# Side-chain substitutions in a minibinder against a VRR-NUC domain protein

The target is a VRR-NUC domain-containing protein from Comamonadaceae, possibly one domain of a longer chain: MSNSSPTAHARNPDRLSVADYRVLVAKGTITLPSSSASEKTSKGAKRASPEEDLHRSCFEWADLQTMRHPILQYLVHVPNGGARSKGEAGKLKAMGTKPGIPDFVLPRARGSWRGLAIELKSDTGRLKEEQKFWLRGLEAEGYLTSVCRSLEAFEALVLAFLNGKPEPACVERGWNA

The starting binder has 63 residues: MSIIAELKEIYFILAHIAMKMYKSGEIDSKSFRILSRLLRILKQLIRKAEADADADDDDDDDQ

Structure prediction before any mutation:
Amino acid sequence: MSNSSPTAHARNPDRLSVADYRVLVAKGTITLPSSSASEKTSKGAKRASPEEDLHRSCFEWADLQTMRHPILQYLVHVPNGGARSKGEAGKLKAMGTKPGIPDFVLPRARGSWRGLAIELKSDTGRLKEEQKFWLRGLEAEGYLTSVCRSLEAFEALVLAFLNGKPEPACVERGWNA
Amino acid sequence: MSIIAELKEIYFILAHIAMKMYKSGEIDSKSFRILSRLLRILKQLIRKAEADADADDDDDDDQ
């Protein structure tokens, strides 16, 4: 009785089920090729911080949702940082770039919400005062507003906005402290 | 159901499965982004097919 055989394999290669695929991925039998290789072949690229990784994943997920939810085409990622020369930073400031704008903003109404504003943080990231200023102001204007520390929290918040639900359980309001 | 509608259903299923695999820990965030980029190509093809069908209708009318 070896019900937990480690050699699980597809019984019909043409008809791999989702459950079969999950087993193969979990056992390491199937590995998507780019997670390790791209890190090794990316010469000169900065290592992605956990927060940058979160930004990228949230954008990719949201972009996939635009087919079903066209309103998400208005969800804007605001580039608030990154490596810039002093000349570039000064030019952007002179053109009106503001510190602390939330990482994602959707300036369109849905249900009782006048828009959506999301600040992405790593597990240990803290809000800066300029970020709190923006989040408080947008919340006061009727935006659904939250800190999100995971793609799952971001997904739940975006879906709650789309459905017009009152504040979802995953909302994190760190600007009141 | 039209071919375009069938492709959209496949797209929605695959996008859903990709997120489920990520949530269950079966894939990491980098693998999720690779799958998402592949699905974006499918999305672009679907949107192009929709645009071509709409353009055929518009060619008959002078707007």

The binder's two helices meet a mainly helical site that spans target D53 to R68 and includes L151, E152 and E155. Target W61, L64, M67 and L151 offer nonpolar surface, bordered by charged groups such as E60, D63 and R68.

All structures and binding outcomes here are computed, and none comes from an assay. Each variant is built on, and compared with, the best design so far, called the parent sequence. Substitutions are always in the binder.

## 1. F12Q and I27D

Binder F12, in helix 1, rests against target M67 and R68, while I27, in the loop, has no steady target contact. The pair is predicted to be a strongly affinity-reducing change, and the complex cannot be modelled reliably. Glutamine removes a broad nonpolar face, but a new charge in the loop may also be responsible.

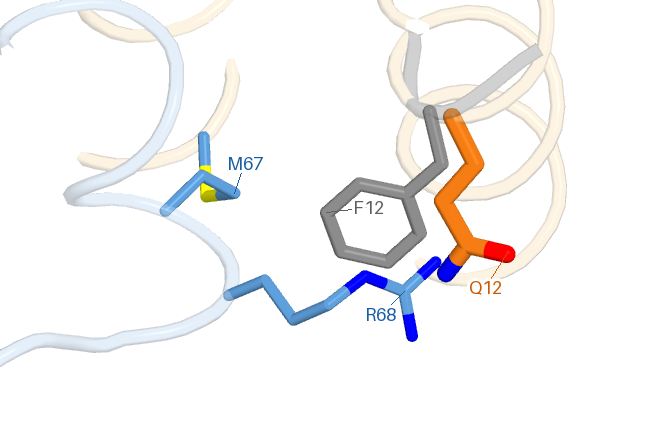
F12Q is overlaid on the parent's pose near target M67 and R68, with the old side chain gray, the new one orange and target residues blue. The close-ups each come from a single predicted structure, whose polar contacts are dashed; some don't hold up in repeat predictions, and the text doesn't count them.

## 2. F12L and F32Y

Binder F12 lies against target M67 and R68, and F32, in helix 2, against target W61 and L151. In predicted binding, the advantage goes to the parent sequence.

Binder L12 keeps both partners, but Y32 keeps only L151. Hydrogen bonds from binder S29 to target D53 and from binder R33 to target S57 disappear, and R33 sits close to the like-charged target R56. The added hydroxyl may disturb this region, although neither substitution is isolated.

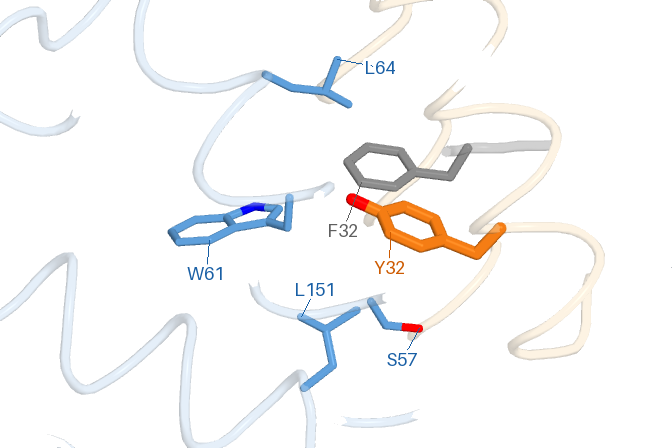
F32Y is shown with target S57, W61, L64 and L151.

## 3. K43M

Binder K43, in helix 2, forms a salt bridge with target D63, hydrogen-bonds to the D63 backbone and to T66, and lies along M67. The computed comparison puts K43M far below the parent sequence, with no dependable binding position. Methionine has a similar reach but no charged amino group, which suggests that the polar tip of lysine is what matters.

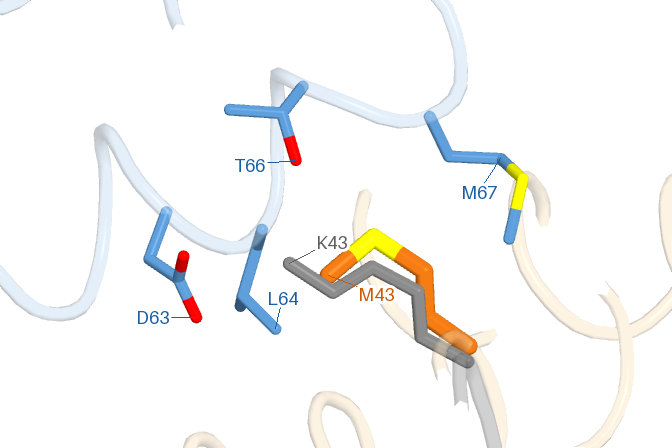
K43M is overlaid on the parent's pose with target D63, L64, T66 and M67.

## 4. Y11F and K43L

Binder Y11 touches target L64 and M67 and hydrogen-bonds to the L64 backbone, while K43 engages target D63, T66 and M67. According to the prediction, the variant binds much worse than the parent sequence.

Binder F11 retains its nonpolar contacts and L43 still meets target M67, but both lose their polar bonds and the binder shifts. Greasy contact apparently cannot replace those bonds. Since removing the lysine alone is already damaging, the cost of losing the tyrosine hydroxyl is unclear.

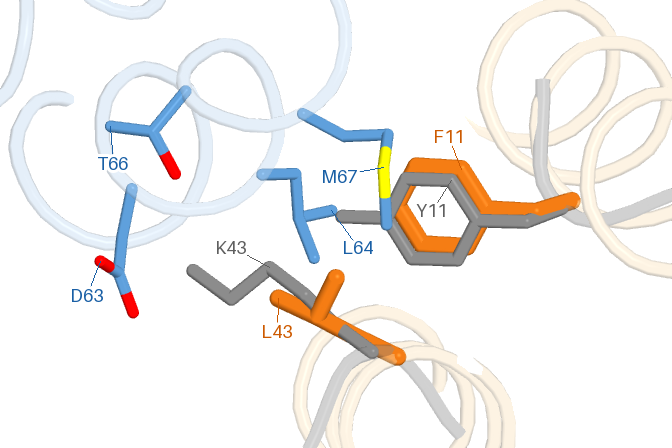
K43L and Y11F are shown with target D63, L64, T66 and M67.

## 5. Y22H and E26A

Binder Y22, in helix 1, leans on target L151, and loop residue E26 has no consistent partner. With both replaced, the binder is predicted to fall far short of the parent sequence, and its placement becomes uncertain. The smaller, more polar histidine may cover L151 poorly, though an effect of the loop change cannot be excluded.

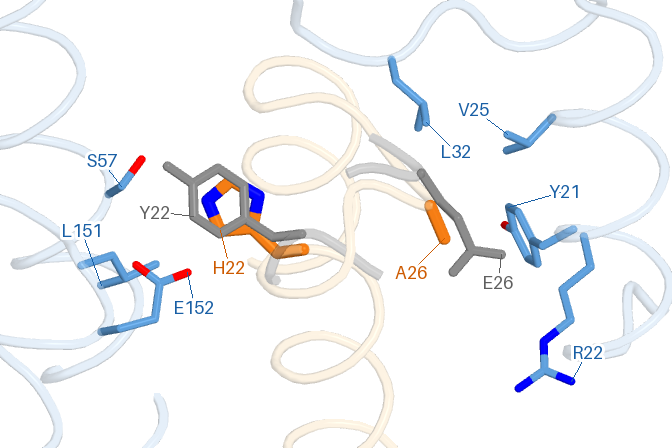
Y22H and E26A are shown with target Y21, R22, V25, L32, S57, L151 and E152.

## 6. A15F and R33H

Binder A15, in helix 1, only grazes target L64. Binder R33, in helix 2, bonds to target D53 and S57 and lies against R56 and E60. Together the substitutions are predicted to enhance affinity, and the variant becomes the parent sequence.

Binder F15 reaches target W61, L64 and Q65, plausibly filling space that alanine leaves empty. Binder H33 gives up the D53 and S57 bonds, hydrogen-bonds to target E60 and puts less positive charge beside R56. Nearby, binder F32 trades target W61 for S57. Either substitution could account for the gain.

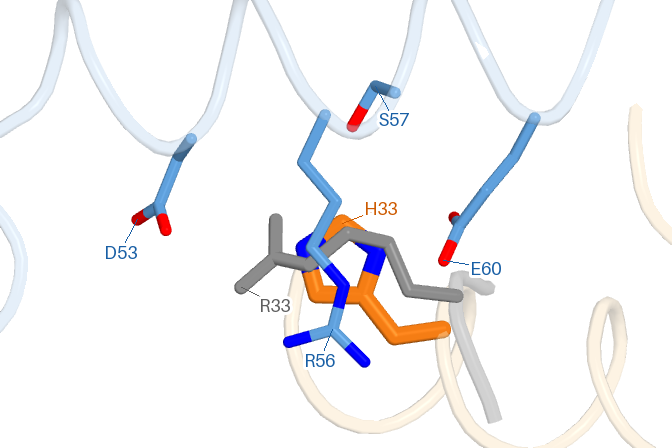
R33H is shown with target D53, R56, S57 and E60.

## 7. F12L and I17T

Binder F12 covers target M67 and R68, whereas I17, also in helix 1, makes no lasting target contact. Modelled binding favors the parent sequence by a wide margin.

The binder moves, L12 only skims its two partners, and T17 remains off the interface. A new hydrogen bond from binder Y22 to target S57 does not compensate. Reduced coverage at position 12 is a plausible cause, though threonine is also a weaker helix former than isoleucine.

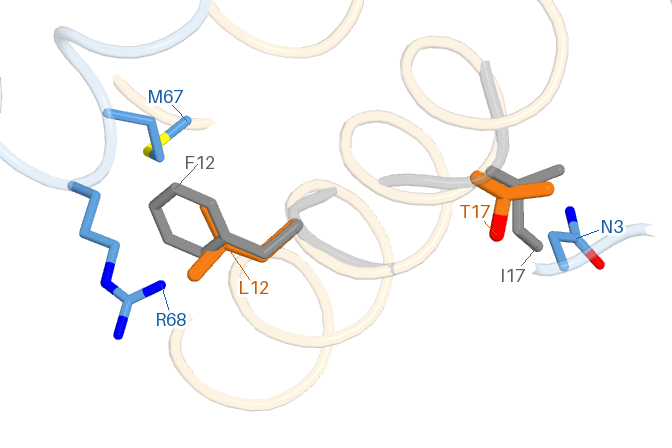
F12L and I17T are shown with target N3, M67 and R68, with the parent overlaid on the variant's pose.

## 8. F12L and F32W

Binder F12 contacts target M67 and R68, and F32 now contacts target S57 and L151. The variant comes out far worse than the parent sequence in predicted binding, and no trustworthy complex emerges. One side chain shrinks while the other grows, and this result alone cannot assign the loss to either.

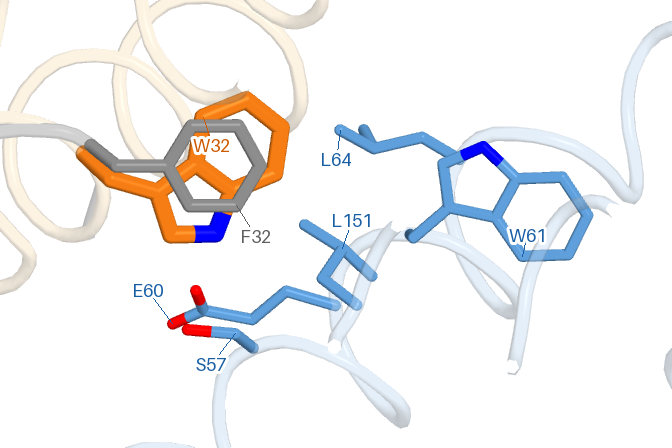
F32W is overlaid on the parent's pose with target S57, E60, W61, L64 and L151.

## 9. F12L and R47Y

Binder F12 sits against target M67 and R68, and R47, in helix 2, hydrogen-bonds to target T66. The prediction is that this variant binds much more weakly than the parent sequence.

In a shifted complex, binder L12 and Y47 each touch only target M67, so the R68 contact and T66 bond are gone. Binder M19 also loses target L151, and binder F32 loses target S57. Changes at one end of the site may therefore loosen the other.

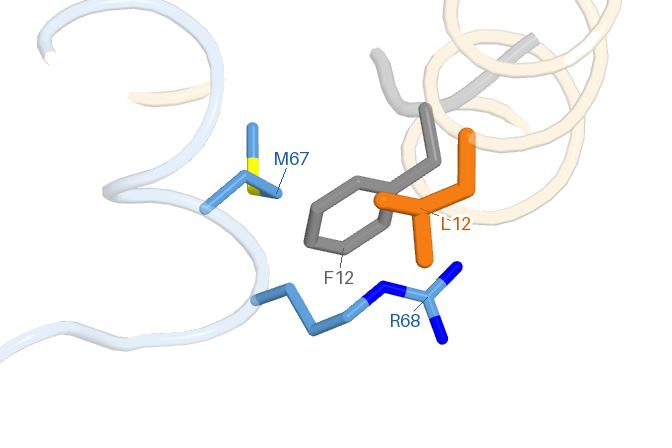
F12L is shown with target M67 and R68.

## 10. E50Q

Binder E50, late in helix 2, has no steady contact with the target. With E50Q in place, the binder is predicted to match the parent sequence, which is retained. The binder shifts, but Q50 finds no partner either, so this charge seems to matter little.

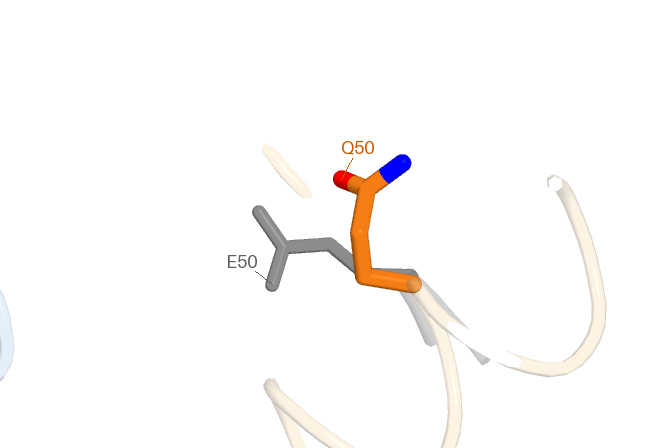
E50Q is shown, with no target residue near enough to draw.

## 11. F12L

This variant changes only binder F12, whose ring lies against target M67 and R68. F12L is predicted to be a strongly affinity-reducing change.

Leucine makes only glancing contact with both residues, and a hydrogen bond gained between binder Y22 and target S57 does not offset this. A flat aromatic ring probably covers the long methionine and arginine side chains better. F12L could thus explain much of the loss in earlier variants containing it, although the drop alongside F32Y, on the starting sequence, is milder.

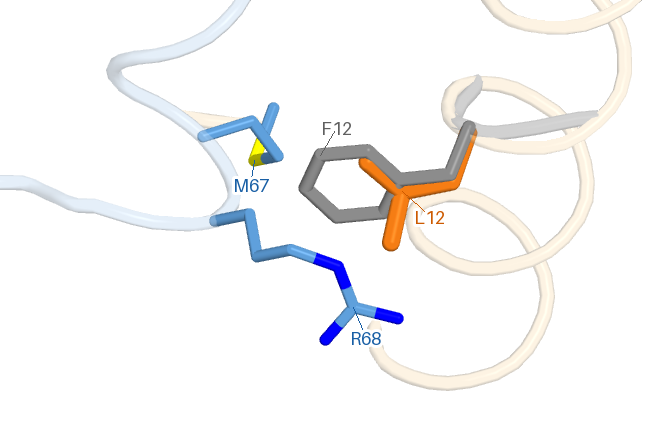
F12L is shown with target M67 and R68, with the parent overlaid on the variant's pose.

## 12. Y11H and I27R

Binder Y11 hydrogen-bonds to the backbone of target L64 and touches L64 and M67, while I27 has no regular target contact. The parent sequence holds a large advantage in predicted binding, and the variant cannot be placed with confidence.

Histidine may be too short to reach the backbone. However, both variants that put a charge at binder position 27 fare badly, so the isoleucine might also support the binder's own fold.

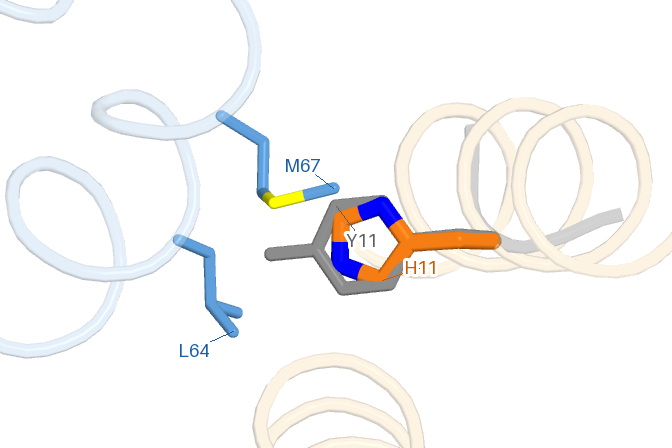
Y11H is overlaid on the parent's pose with target L64 and M67.

## 13. F32W

Binder F32 rests against target S57 and L151. The computed comparison places F32W above the parent sequence, and it is carried forward.

Binder W32 keeps both contacts, adds target W61 and hydrogen-bonds to target E60. Indole offers a larger surface and an NH donor, which seems to suit a spot where an aromatic and an acidic residue meet. Tyrosine makes neither contact in variant 2, albeit on a different parent. The loss in variant 8 now points to F12L.

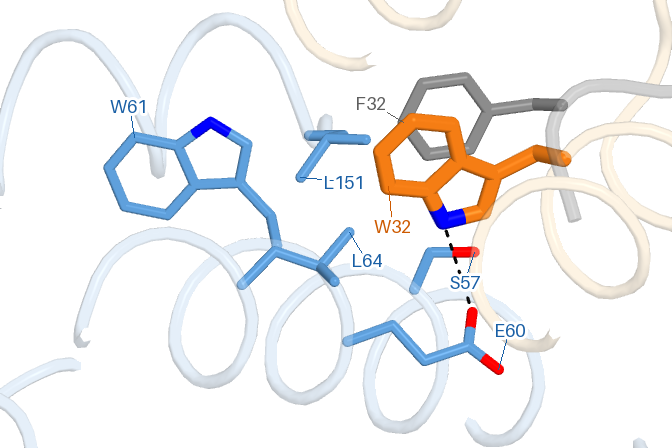
F32W is shown with target S57, E60, W61, L64 and L151.

## 14. M19L and D28P

Binder M19, in helix 1, contacts target W61 and L151, and loop residue D28 has no stable target partner. According to the prediction, the variant binds far worse than the parent sequence, and its docking is unresolved. Proline may distort the turn into helix 2, or leucine may fit poorly, but the two effects cannot be separated.

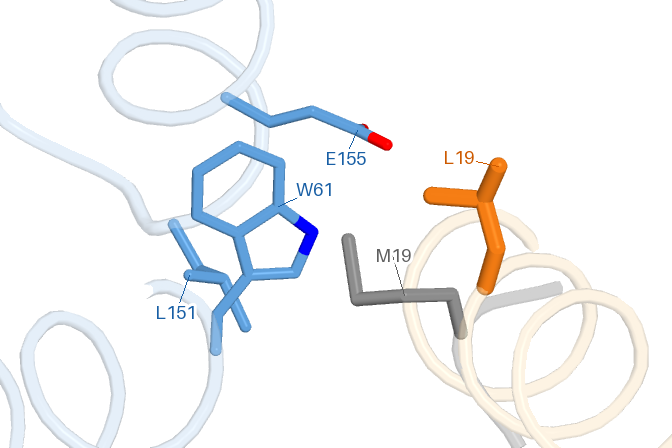
M19L is overlaid on the parent's pose with target W61, L151 and E155.

## 15. F15L and E26V

Binder F15 touches target W61, L64 and Q65, while E26 makes no steady target contact. With both substitutions, predicted binding is about level with the parent sequence, which stays in place.

Binder L15 loses target W61 but keeps L64 and Q65, and V26 gains no partner. Unless the two effects cancel, position 15 accepts a sizeable nonpolar side chain without needing a ring.

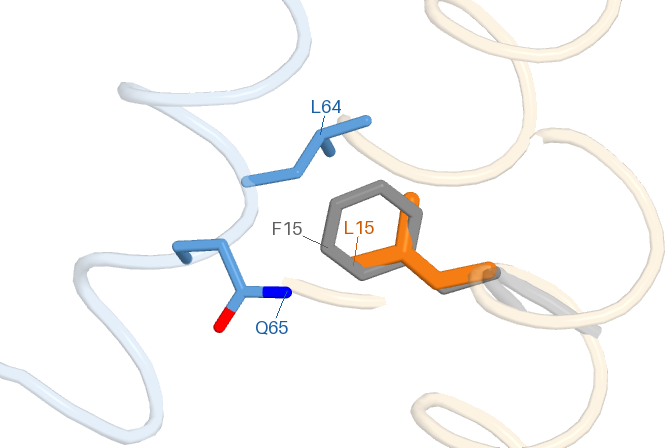
F15L is shown with target L64 and Q65, with the parent overlaid on the variant's pose.

## 16. R47Y

In the current parent sequence, binder R47 lies along target M67. R47Y is predicted to reduce affinity. Tyrosine touches the same residue, so the contacts do not explain the loss. Arginine's charge or flexibility may help on a face that includes acidic target D63.

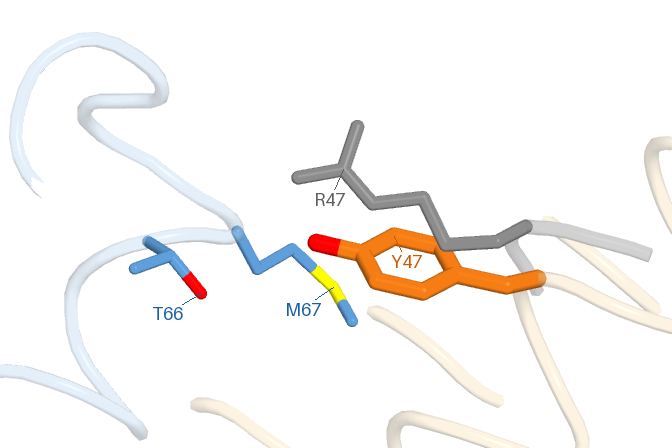
R47Y is shown with target T66 and M67.

## 17. E26M and S36E

Binder E26 has no persistent target contact, and S36, in helix 2, sits against target E60. Predicted binding heavily favors the parent sequence, and the variant has no reliable bound arrangement. Glutamate at position 36 would bring bulk and negative charge next to E60. That is the likelier cause, since position 26 appears to tolerate valine, but it is not tested alone.

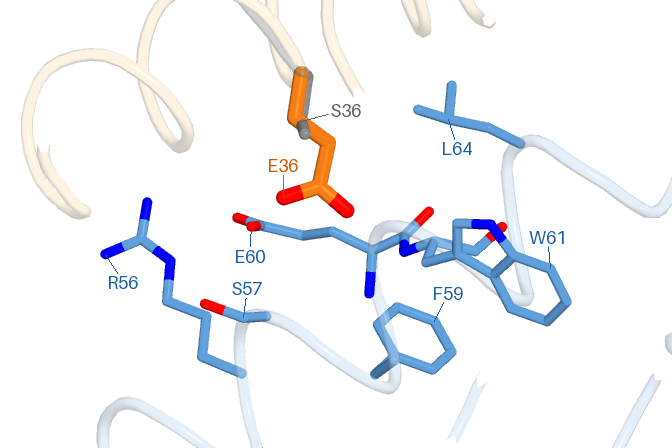
S36E is overlaid on the parent's pose with target R56, S57, F59, E60, W61 and L64.

## 18. E50Q

E50Q is tried again, now with binder W32 present, and E50 still lacks a steady target contact. Computed binding is roughly equivalent, so the parent sequence is kept. Glutamine again finds no partner, consistent with a position outside the interface.

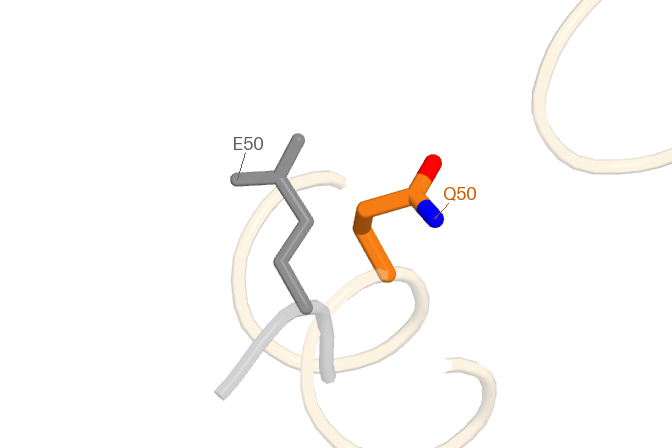
E50Q is shown without target residues, as none lies close enough.

## 19. H16D and M19V

Binder H16, in helix 1, has no regular target partner, while M19 touches target W61 and L151. According to the prediction, this variant binds better than the parent sequence, and it is adopted.

Binder D16 forms a salt bridge with target R68. The complex shifts, V19 keeps only target W61, and binder W32 also loses target L151. The new charge pair may outweigh the lost contacts, or the shorter valine may let the helix settle differently. Neither substitution is isolated.

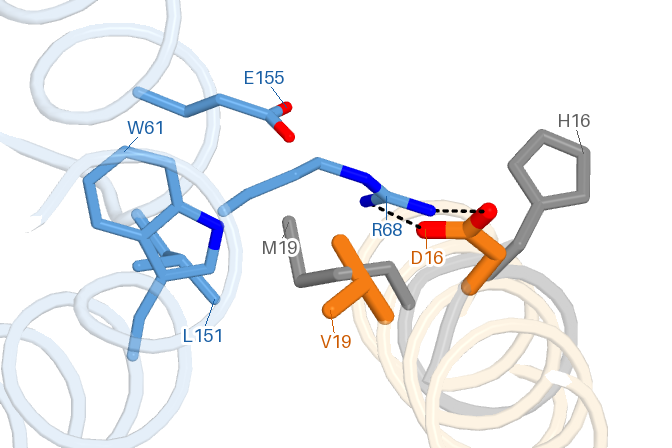
M19V and H16D are shown with target W61, R68, L151 and E155.

## The final design and what the target favors

The best design overall carries A15F, H16D, M19V, F32W and R33H: MSIIAELKEIYFILFDIAVKMYKSGEIDSKSWHILSRLLRILKQLIRKAEADADADDDDDDDQ

Its interface is modelled with confidence, and it is predicted to bind far better than the starting binder.

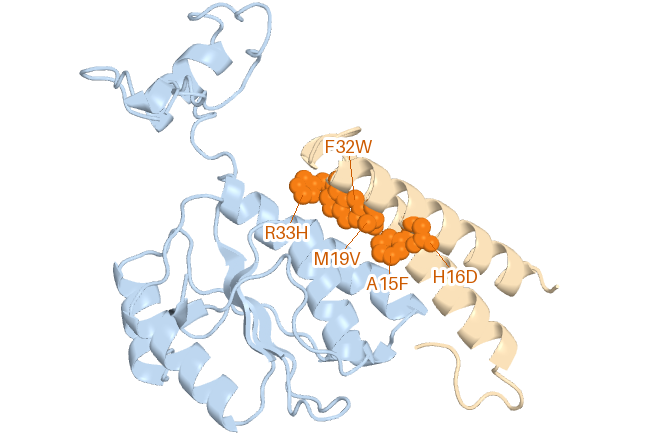
The final complex is shown with the target pale blue, the binder pale orange and side chains that differ from the start as orange spheres.

The predictions favor a nonpolar center held by specific polar bonds. The firmest evidence, from single substitutions, supports binder F12 over target M67 and R68, a lysine at binder position 43 bonded to target D63 and T66, and binder W32 against target W61 with a hydrogen bond to E60. Arginine is also preferred to tyrosine at binder position 47.

Paired substitutions give less certain support for a sizeable nonpolar residue at binder position 15 over target L64, an acid at 16 facing target R68, valine at 19 beside target W61, and histidine at 33 bonded to target E60. They also suggest keeping tyrosine at binder positions 11 and 22, which reach the target L64 backbone and S57 respectively, and a small uncharged residue at 36.

The predictions argue against shrinking binder F12 or making position 43 nonpolar and, more tentatively, against an acid at 36, a charge at 27 or proline at 28. Removing the charge at binder position 50 is expected to make little difference.